The binder covers a mostly helical surface on a MurR/RpiR family transcriptional regulator from Enterocloster aldenensis. Its second helix runs across the target's N-terminal helices, while all three of its helices meet an aromatic stretch near the target's C-terminus. The structures and outcomes described here are predictions from a model, and none has been checked by experiment.

Target sequence: MNLEALISQYYKNLNSNDMIVLNYIMQHKKECISMNISRLSSECSISTASIVRTMKKLGFSGYSEFKFLLKGQDSDNTAPTLYREYVRFGLESKETTG

Starting binder: SVAREFERRLGARIEREIERSLGDEREAERVFFFTNIRLTESLKFARRQGDPEIARVFANLGRALARRKREAERLFAARRAA

Co-folded model of the target and the binder:
């Protein structure tokens, strides 16, 4: 399960601070893989305790386990859904000339 | 062009999703959050592929989404004040 799907699954329980942390991580996935919790805390201006609570809300024991998920996703170069939709739309448009 | 038509159709779909969510501020926040993530990820991917036309589509929609979010925030603020 990728991070986007995980956030969607747990969204109802996420507060404003959780969303700040997760938005930063979503925008900086590659950097966060090698980033310790203290640096992430500084980048987000969110305490390390709050980051740990965010990770536990997502079902992880802490930040270290969460980073394991990020490593798996960073090696995935699969085209995102909307990008794939654009490619399909282009192919279908070329095939439907009147 | 194909890019312009896709932008139009995707933009209309996004707007319908937003409008369906405006009855619940938390649901609207969810729609804006995930829509922004999907547009941002697709923009990043398009740039890595070296396709400026596709990148422009996702960038345009991202900016439109940001403007729409500010409108929705005004709506919810007005509802809270009533």
């Amino acid at each position: 399960m990728n991070l986007e799907a995980l956030i969607s699954q747990y969204y109802k329980n996420l507060n404003s601070n959780d969303m700040i942390v997760l938005n930063y991580i979503m925008q900086h996935k590659k950097e966060c893989i090698s980033m310790n919790i203290s640096r992430l805390s500084s980048e987000c201006s969110i305490s390390t305790a709050s980051i740990v609570r965010t990770m536990k809300k997502l079902g992880f024991s802490g930040y270290s386990e969460f980073k394991f998920l990020l490593k798996g996703q960073d090696s995935d170069n699969t085209a995102p859904t909307l990008y794939r939709e654009y490619v399909r739309f282009g192919l279908e448009s070329k095939e439907t000339t009147g | 062009s194909v890019a312009r038509e896709f932008e139009r159709r995707l933009g209309a779909r996004i707007e319908r999703e937003i409008e369906r969510s405006l009855g619940d501020e938390r649901e609207a926040e969810r729609v804006f959050f995930f829509t922004n993530i999907r547009l941002t990820e697709s923009l990043k991917f398009a740039r890595r592929q070296g396709d400026p036309e596709i990148a422009r589509v996702f960038a345009n929609l991202g900016r439109a989404l940001a403007r729409r979010k500010r409108e929705a925030e005004r709506l919810f603020a007005a509802r809270r004040a009533a």

Each trial alters the current lead, initially the starting binder, and is compared with it. Substitutions are always in the binder.

Problem: What does R48K, in helix 2, do to predicted binding?

Solution: Predicted binding is about the same. Lysine keeps arginine's positive charge, so the like-charge pairing with target K30 persists. Binder D51 gains a hydrogen bond to target Y83, but the substitution is not kept.

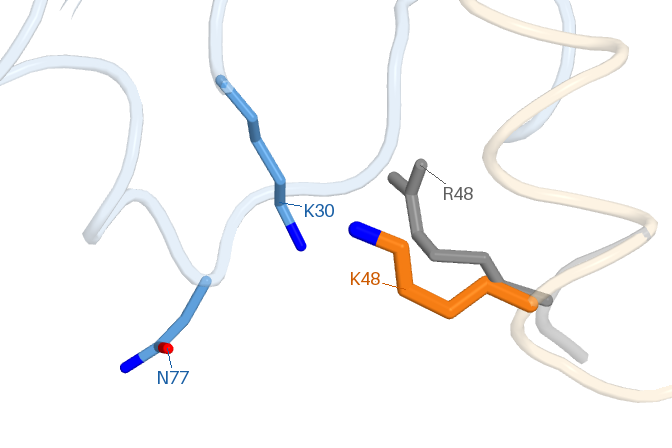
R48K near target K30 and N77, with the old side chain in gray, the new one in orange and target residues in blue. Only one of the repeated predictions is pictured each time, with dashes for its possible hydrogen bonds; the text counts only contacts that most of the models share.

Problem: How does the charge reversal E29K, in helix 2, fare?

Solution: The variant is less likely to bind, by the model, and is dropped. E29 only grazes target Y11, yet with lysine the binder has no reliably predicted placement. So slight a contact does not explain the loss.

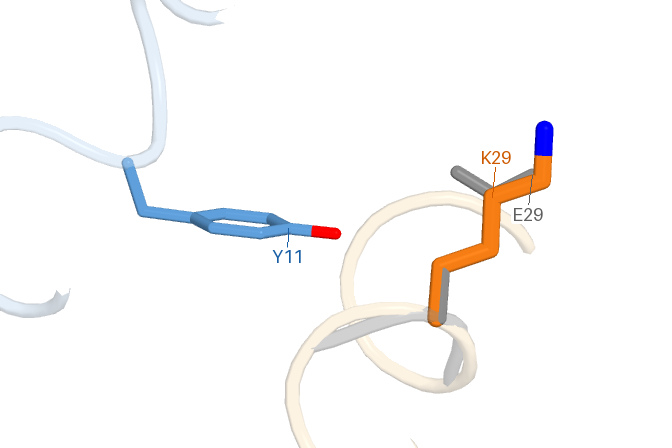
E29K, laid onto the earlier design's pose, beside target Y11.

Problem: What follows from R13Y in helix 1?

Solution: Predicted affinity holds level, and the lead stands. R13 forms a salt bridge with target E85, whereas tyrosine finds no lasting contact. The bridge appears dispensable.

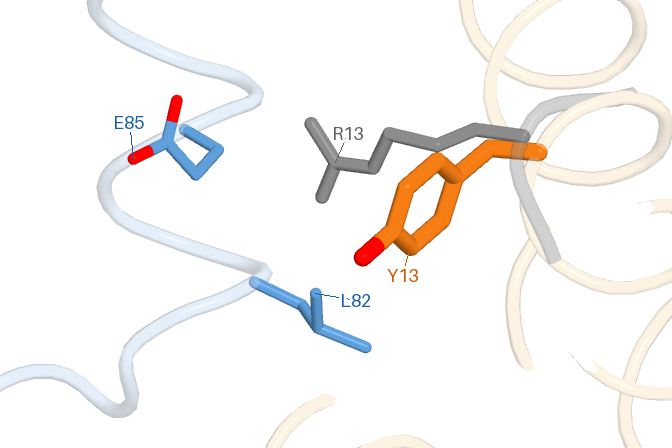
R13Y with target L82 and E85.

Problem: What happens when E29K/R30E reverses neighbouring charges in helix 2?

Solution: Predicted binding is weaker, and the pair is discarded. R30 lies against target Y11 and hydrogen-bonds to it through the backbone, but the variant's placement is uncertain. E29K alone has the same result, so R30E cannot be judged separately.

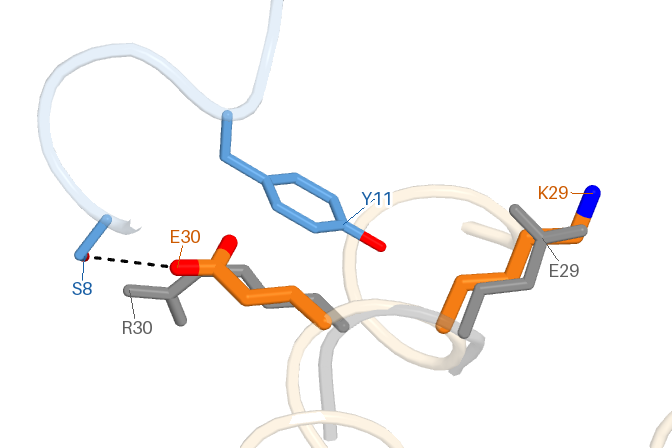
E29K/R30E with target S8 and Y11.

Problem: How does R26D/S42M, in helix 2, compare with the current lead?

Solution: The modelled interface is about as good, and neither substitution is kept. Aspartate gives up R26's contact with target Y11 and its hydrogen bonds to the backbone of target Y11 and L14. Methionine settles against target P80, L82 and Y83, which serine only brushes. Gain and loss may cancel, though neither is isolated.

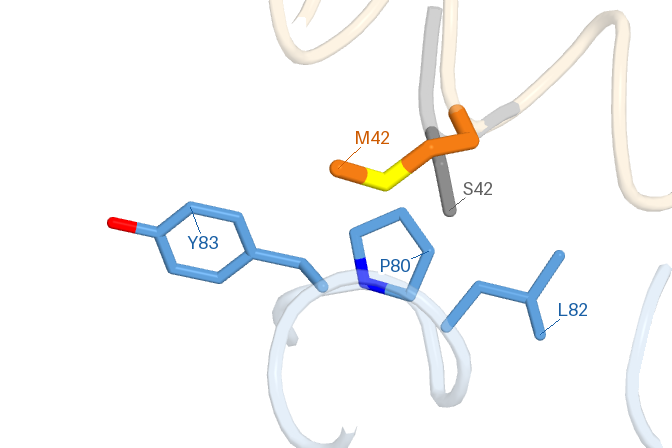
S42M with target P80, L82 and Y83.

Problem: What comes of E5V/R48Y, spanning helices 1 and 2?

Solution: No real change in affinity is expected, so the lead stays. Valine rests on target F89 as glutamate does. Tyrosine removes the like charge near target K30 but makes no stable contact, suggesting that this repulsion costs little.

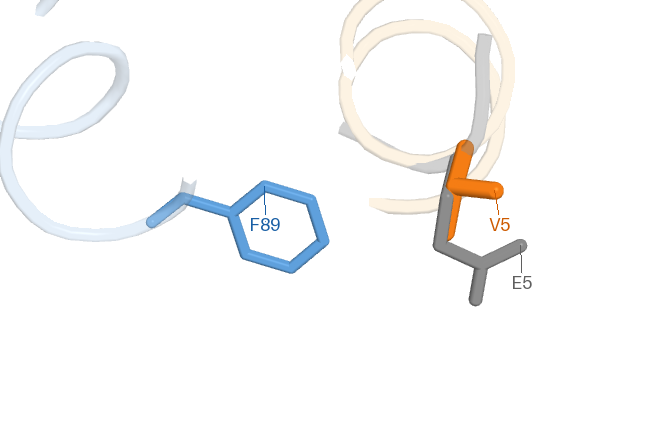
E5V beside target F89.

Problem: What is the effect of F45H/I54G, in helices 2 and 3?

Solution: The modelled interface improves, and this variant becomes the current lead. Histidine keeps phenylalanine's contacts with target A79, P80 and Y83. At binder position 54, side-chain contact with target Y86 gives way to a backbone hydrogen bond, perhaps because glycine allows a closer approach. Binder S42 and D51 also engage target Y83, and binder V2 reaches target S93, while binder L39 loses target L82. Neither substitution can take the credit alone.

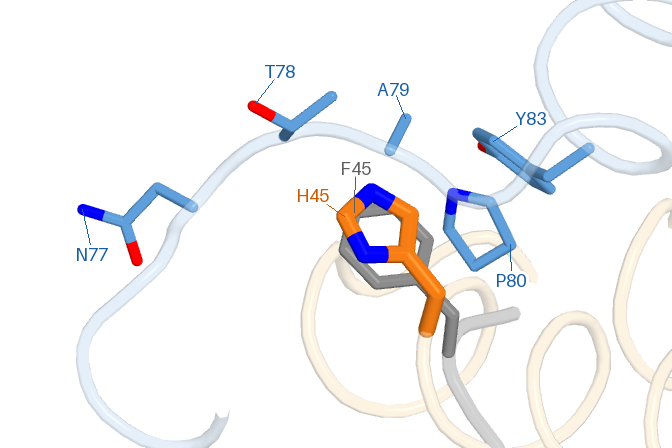
F45H with target N77, T78, A79, P80 and Y83.

Problem: How does the design respond to F34L in helix 2?

Solution: Predicted affinity rises sharply, and F34L is carried forward. In the current lead, phenylalanine sits against target E4, I7 and S8; leucine sits against target S8 and Y11. Binder R30 gains contact with target K12 and M19 and a hydrogen bond to the backbone of target L14, while binder R26 lets go of target Y11. The smaller hydrophobic side chain probably lets this part of the helix seat better.

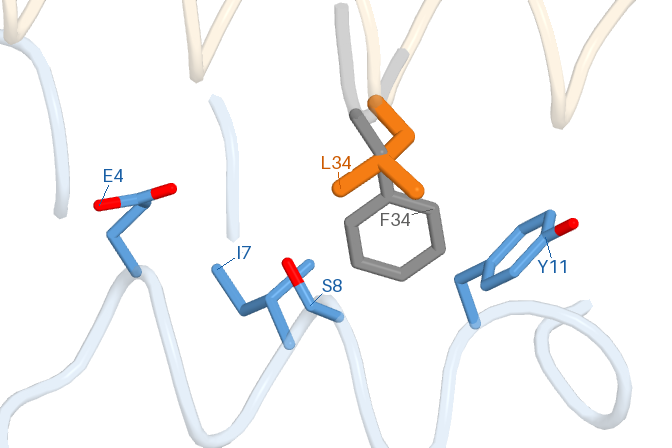
F34L with target E4, I7, S8 and Y11.

Problem: What does E29K do when made in this lead?

Solution: This time predicted binding is essentially unchanged, and the lead stands. Glutamate's hydrogen bond to target S16 is lost, and lysine only skims target S16 and M19. The earlier penalty seems to depend on the surrounding design, and a better-seated binder may tolerate the charge reversal.

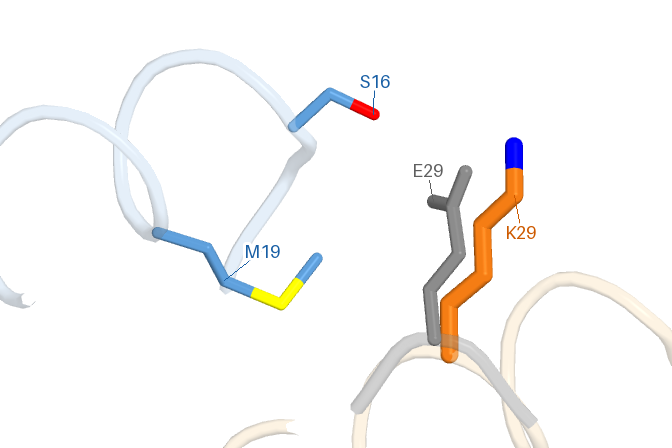
E29K with target S16 and M19.

Problem: What results from R13L in helix 1?

Solution: The variant is about as likely to bind, by the model, and is set aside. Leucine loses the salt bridge to target E85 and puts nothing steady in its place. As with tyrosine, the bridge seems to matter little.

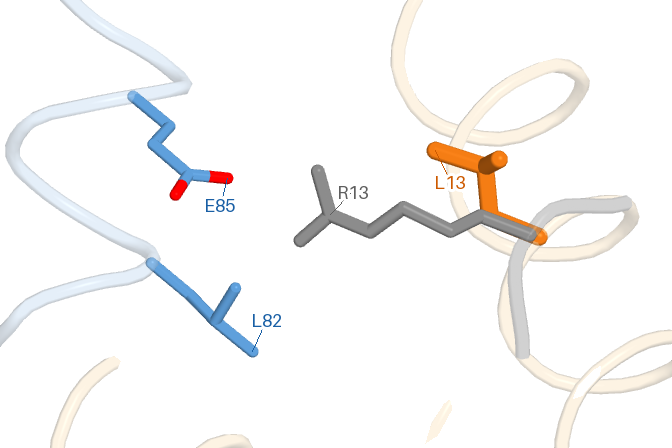
R13L with target L82 and E85.

Problem: Where does R38Q, in helix 2, leave the design?

Solution: It is expected to enhance affinity and joins the current lead. Glutamine keeps arginine's contacts with target E4 and L82 but drops its hydrogen bond to target S8. Binder K44 also loses a hydrogen bond to the backbone of target M26. These losses do not explain the gain, though a shorter, neutral side chain may be easier to bury here.

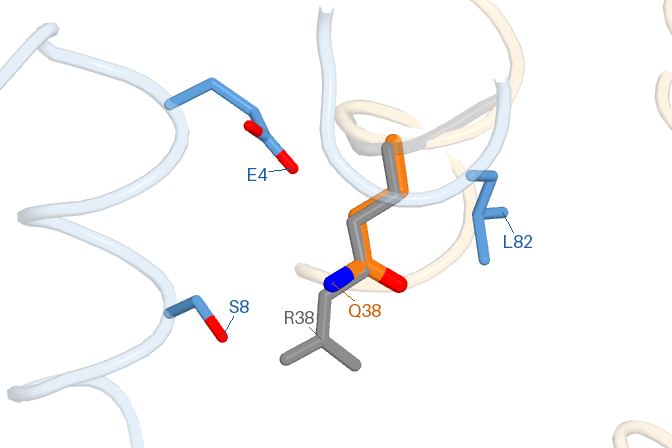
R38Q with target E4, S8 and L82.

Problem: What does A46Y, in helix 2, do?

Solution: Predicted affinity falls steeply, and alanine stays. Alanine touches target Y83, and tyrosine reaches target Y86 as well. However, binder D51 and G54 lose their hydrogen bonds to those tyrosines, and binder F58 loses contact with target Y83. The large ring probably crowds an already close fit.

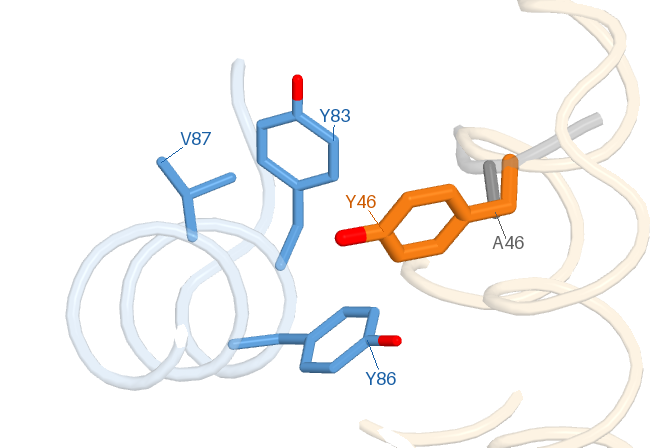
A46Y with target Y83, Y86 and V87.

Problem: How does F58Y, in helix 3, fare?

Solution: The modelled interface deteriorates, so phenylalanine is retained. F58 nestles against target L82, Y83 and Y86. Tyrosine adds a hydrogen bond to the backbone of target L82 but loses target Y86. Binder G54's hydrogen bond to target Y86 and binder S42's contact with target Y83 also go. Accommodating the hydroxyl seems to cost more than its bond returns.

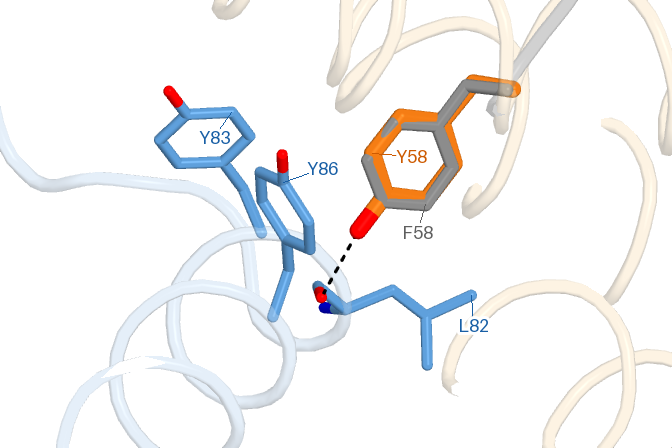
F58Y with target L82, Y83 and Y86.

Problem: What follows from I37T in helix 2?

Solution: It is expected to reduce affinity and is rejected. Isoleucine fits against target E4, I7 and M26, which the smaller, more polar threonine scarcely reaches. The site appears to need hydrophobic bulk.

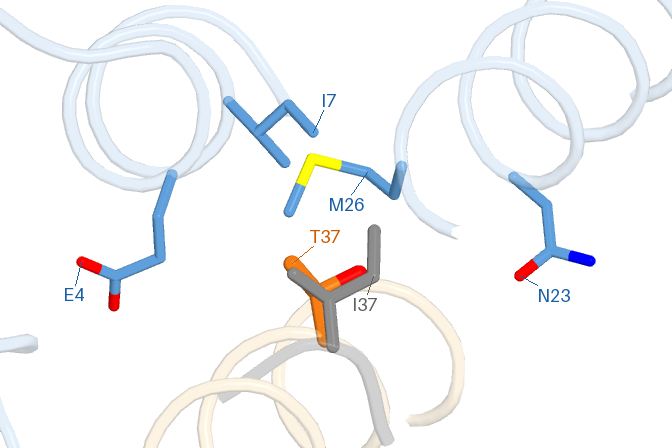
I37T with target E4, I7, N23 and M26.

Problem: What is the effect of E29T in helix 2?

Solution: Predicted affinity barely moves, and the lead is unchanged. Glutamate now only grazes target S16 and M19, while threonine rests on target M19. That contact brings no evident benefit, consistent with a peripheral position.

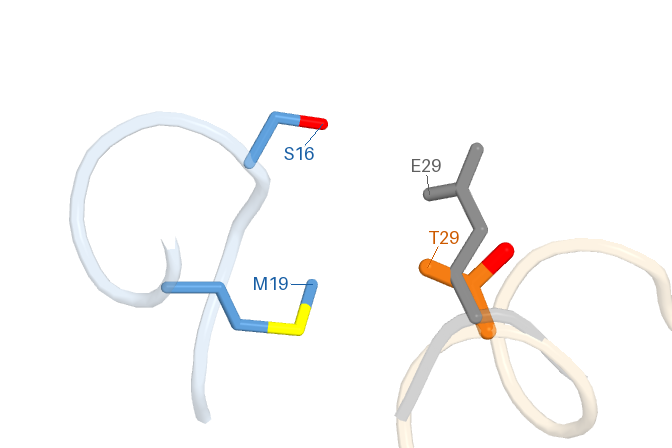
E29T with target S16 and M19.

Problem: How does L39M, in helix 2, compare?

Solution: Predicted binding is much the same, and leucine stays. Both side chains lie against target L82, so either seems to supply enough nonpolar surface.

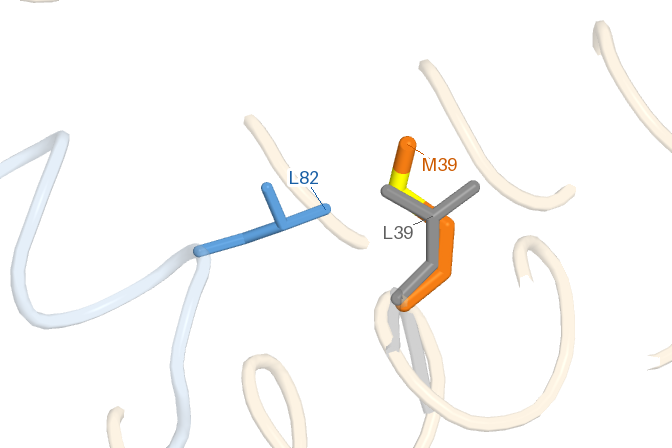
L39M beside target L82.

Problem: What happens with E41A in helix 2?

Solution: Predicted binding is weaker, and glutamate is kept. E41 forms a salt bridge with target K29 and lies along target E4, M26 and P80. Alanine loses both the bridge and target M26, and binder I37 slips off target I7. Charge and reach may both contribute, since alanine removes them together.

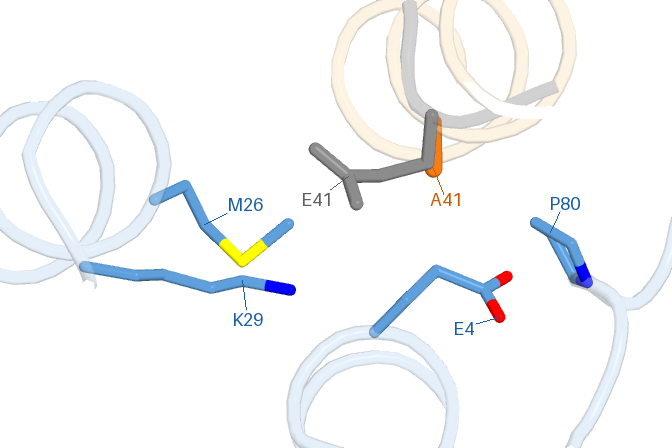
E41A with target E4, M26, K29 and P80.

Problem: What comes of E5Q in helix 1?

Solution: The modelled interface neither improves nor deteriorates, and the lead stands. Glutamine leans on target F89 just as glutamate and valine do, so the negative charge appears unnecessary.

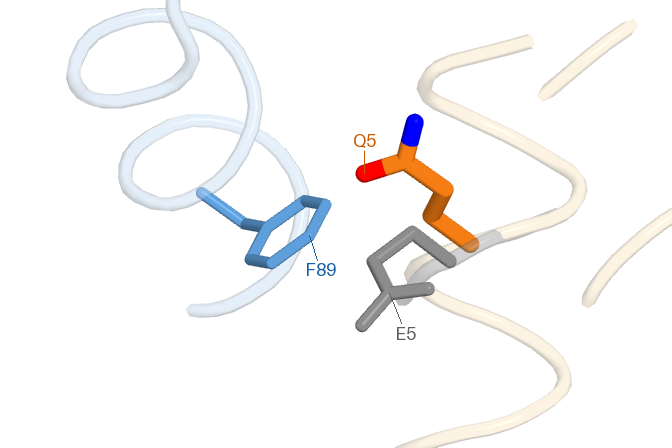
E5Q beside target F89.

The best design carries F34L/R38Q/F45H/I54G. By the model, it is far more likely to bind than the starting binder, and its interface is predicted with confidence.

Final binder: SVAREFERRLGARIEREIERSLGDEREAERVFFLTNIQLTESLKHARRQGDPEGARVFANLGRALARRKREAERLFAARRAA

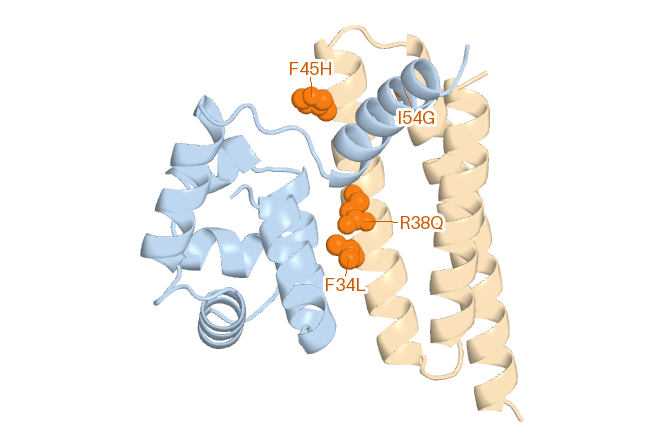
The final complex, with the target in pale blue, the binder in pale orange and side chains that differ from the start as orange spheres.

Along the target's N-terminal helices, the predictions favor side chains of moderate size. They prefer leucine to phenylalanine at binder position 34, against target I7, S8 and Y11, and glutamine to arginine at 38, between target E4 and L82. Position 37 does better with hydrophobic isoleucine than with threonine, and 41 with a glutamate that reaches target K29 than with alanine. Binder R30 and F33 also cover this face, though neither is varied alone.

Around target Y83 and Y86, the predictions favor a close fit: small alanine at binder position 46, phenylalanine at 58, and histidine at 45 together with glycine at 54. Binder V2, F6 and R9 cover target F89, but their requirements are untested. Binder positions 5, 13, 39 and 48 tolerate the alternatives tried, as does 29 in the later leads.

The changes to avoid, by the model, are a bulky ring at binder position 46, an added hydroxyl at 58, and shrinking 37 or 41. An extra hydrogen bond or salt bridge is no guarantee of stronger predicted binding, especially when it disturbs the fit around it.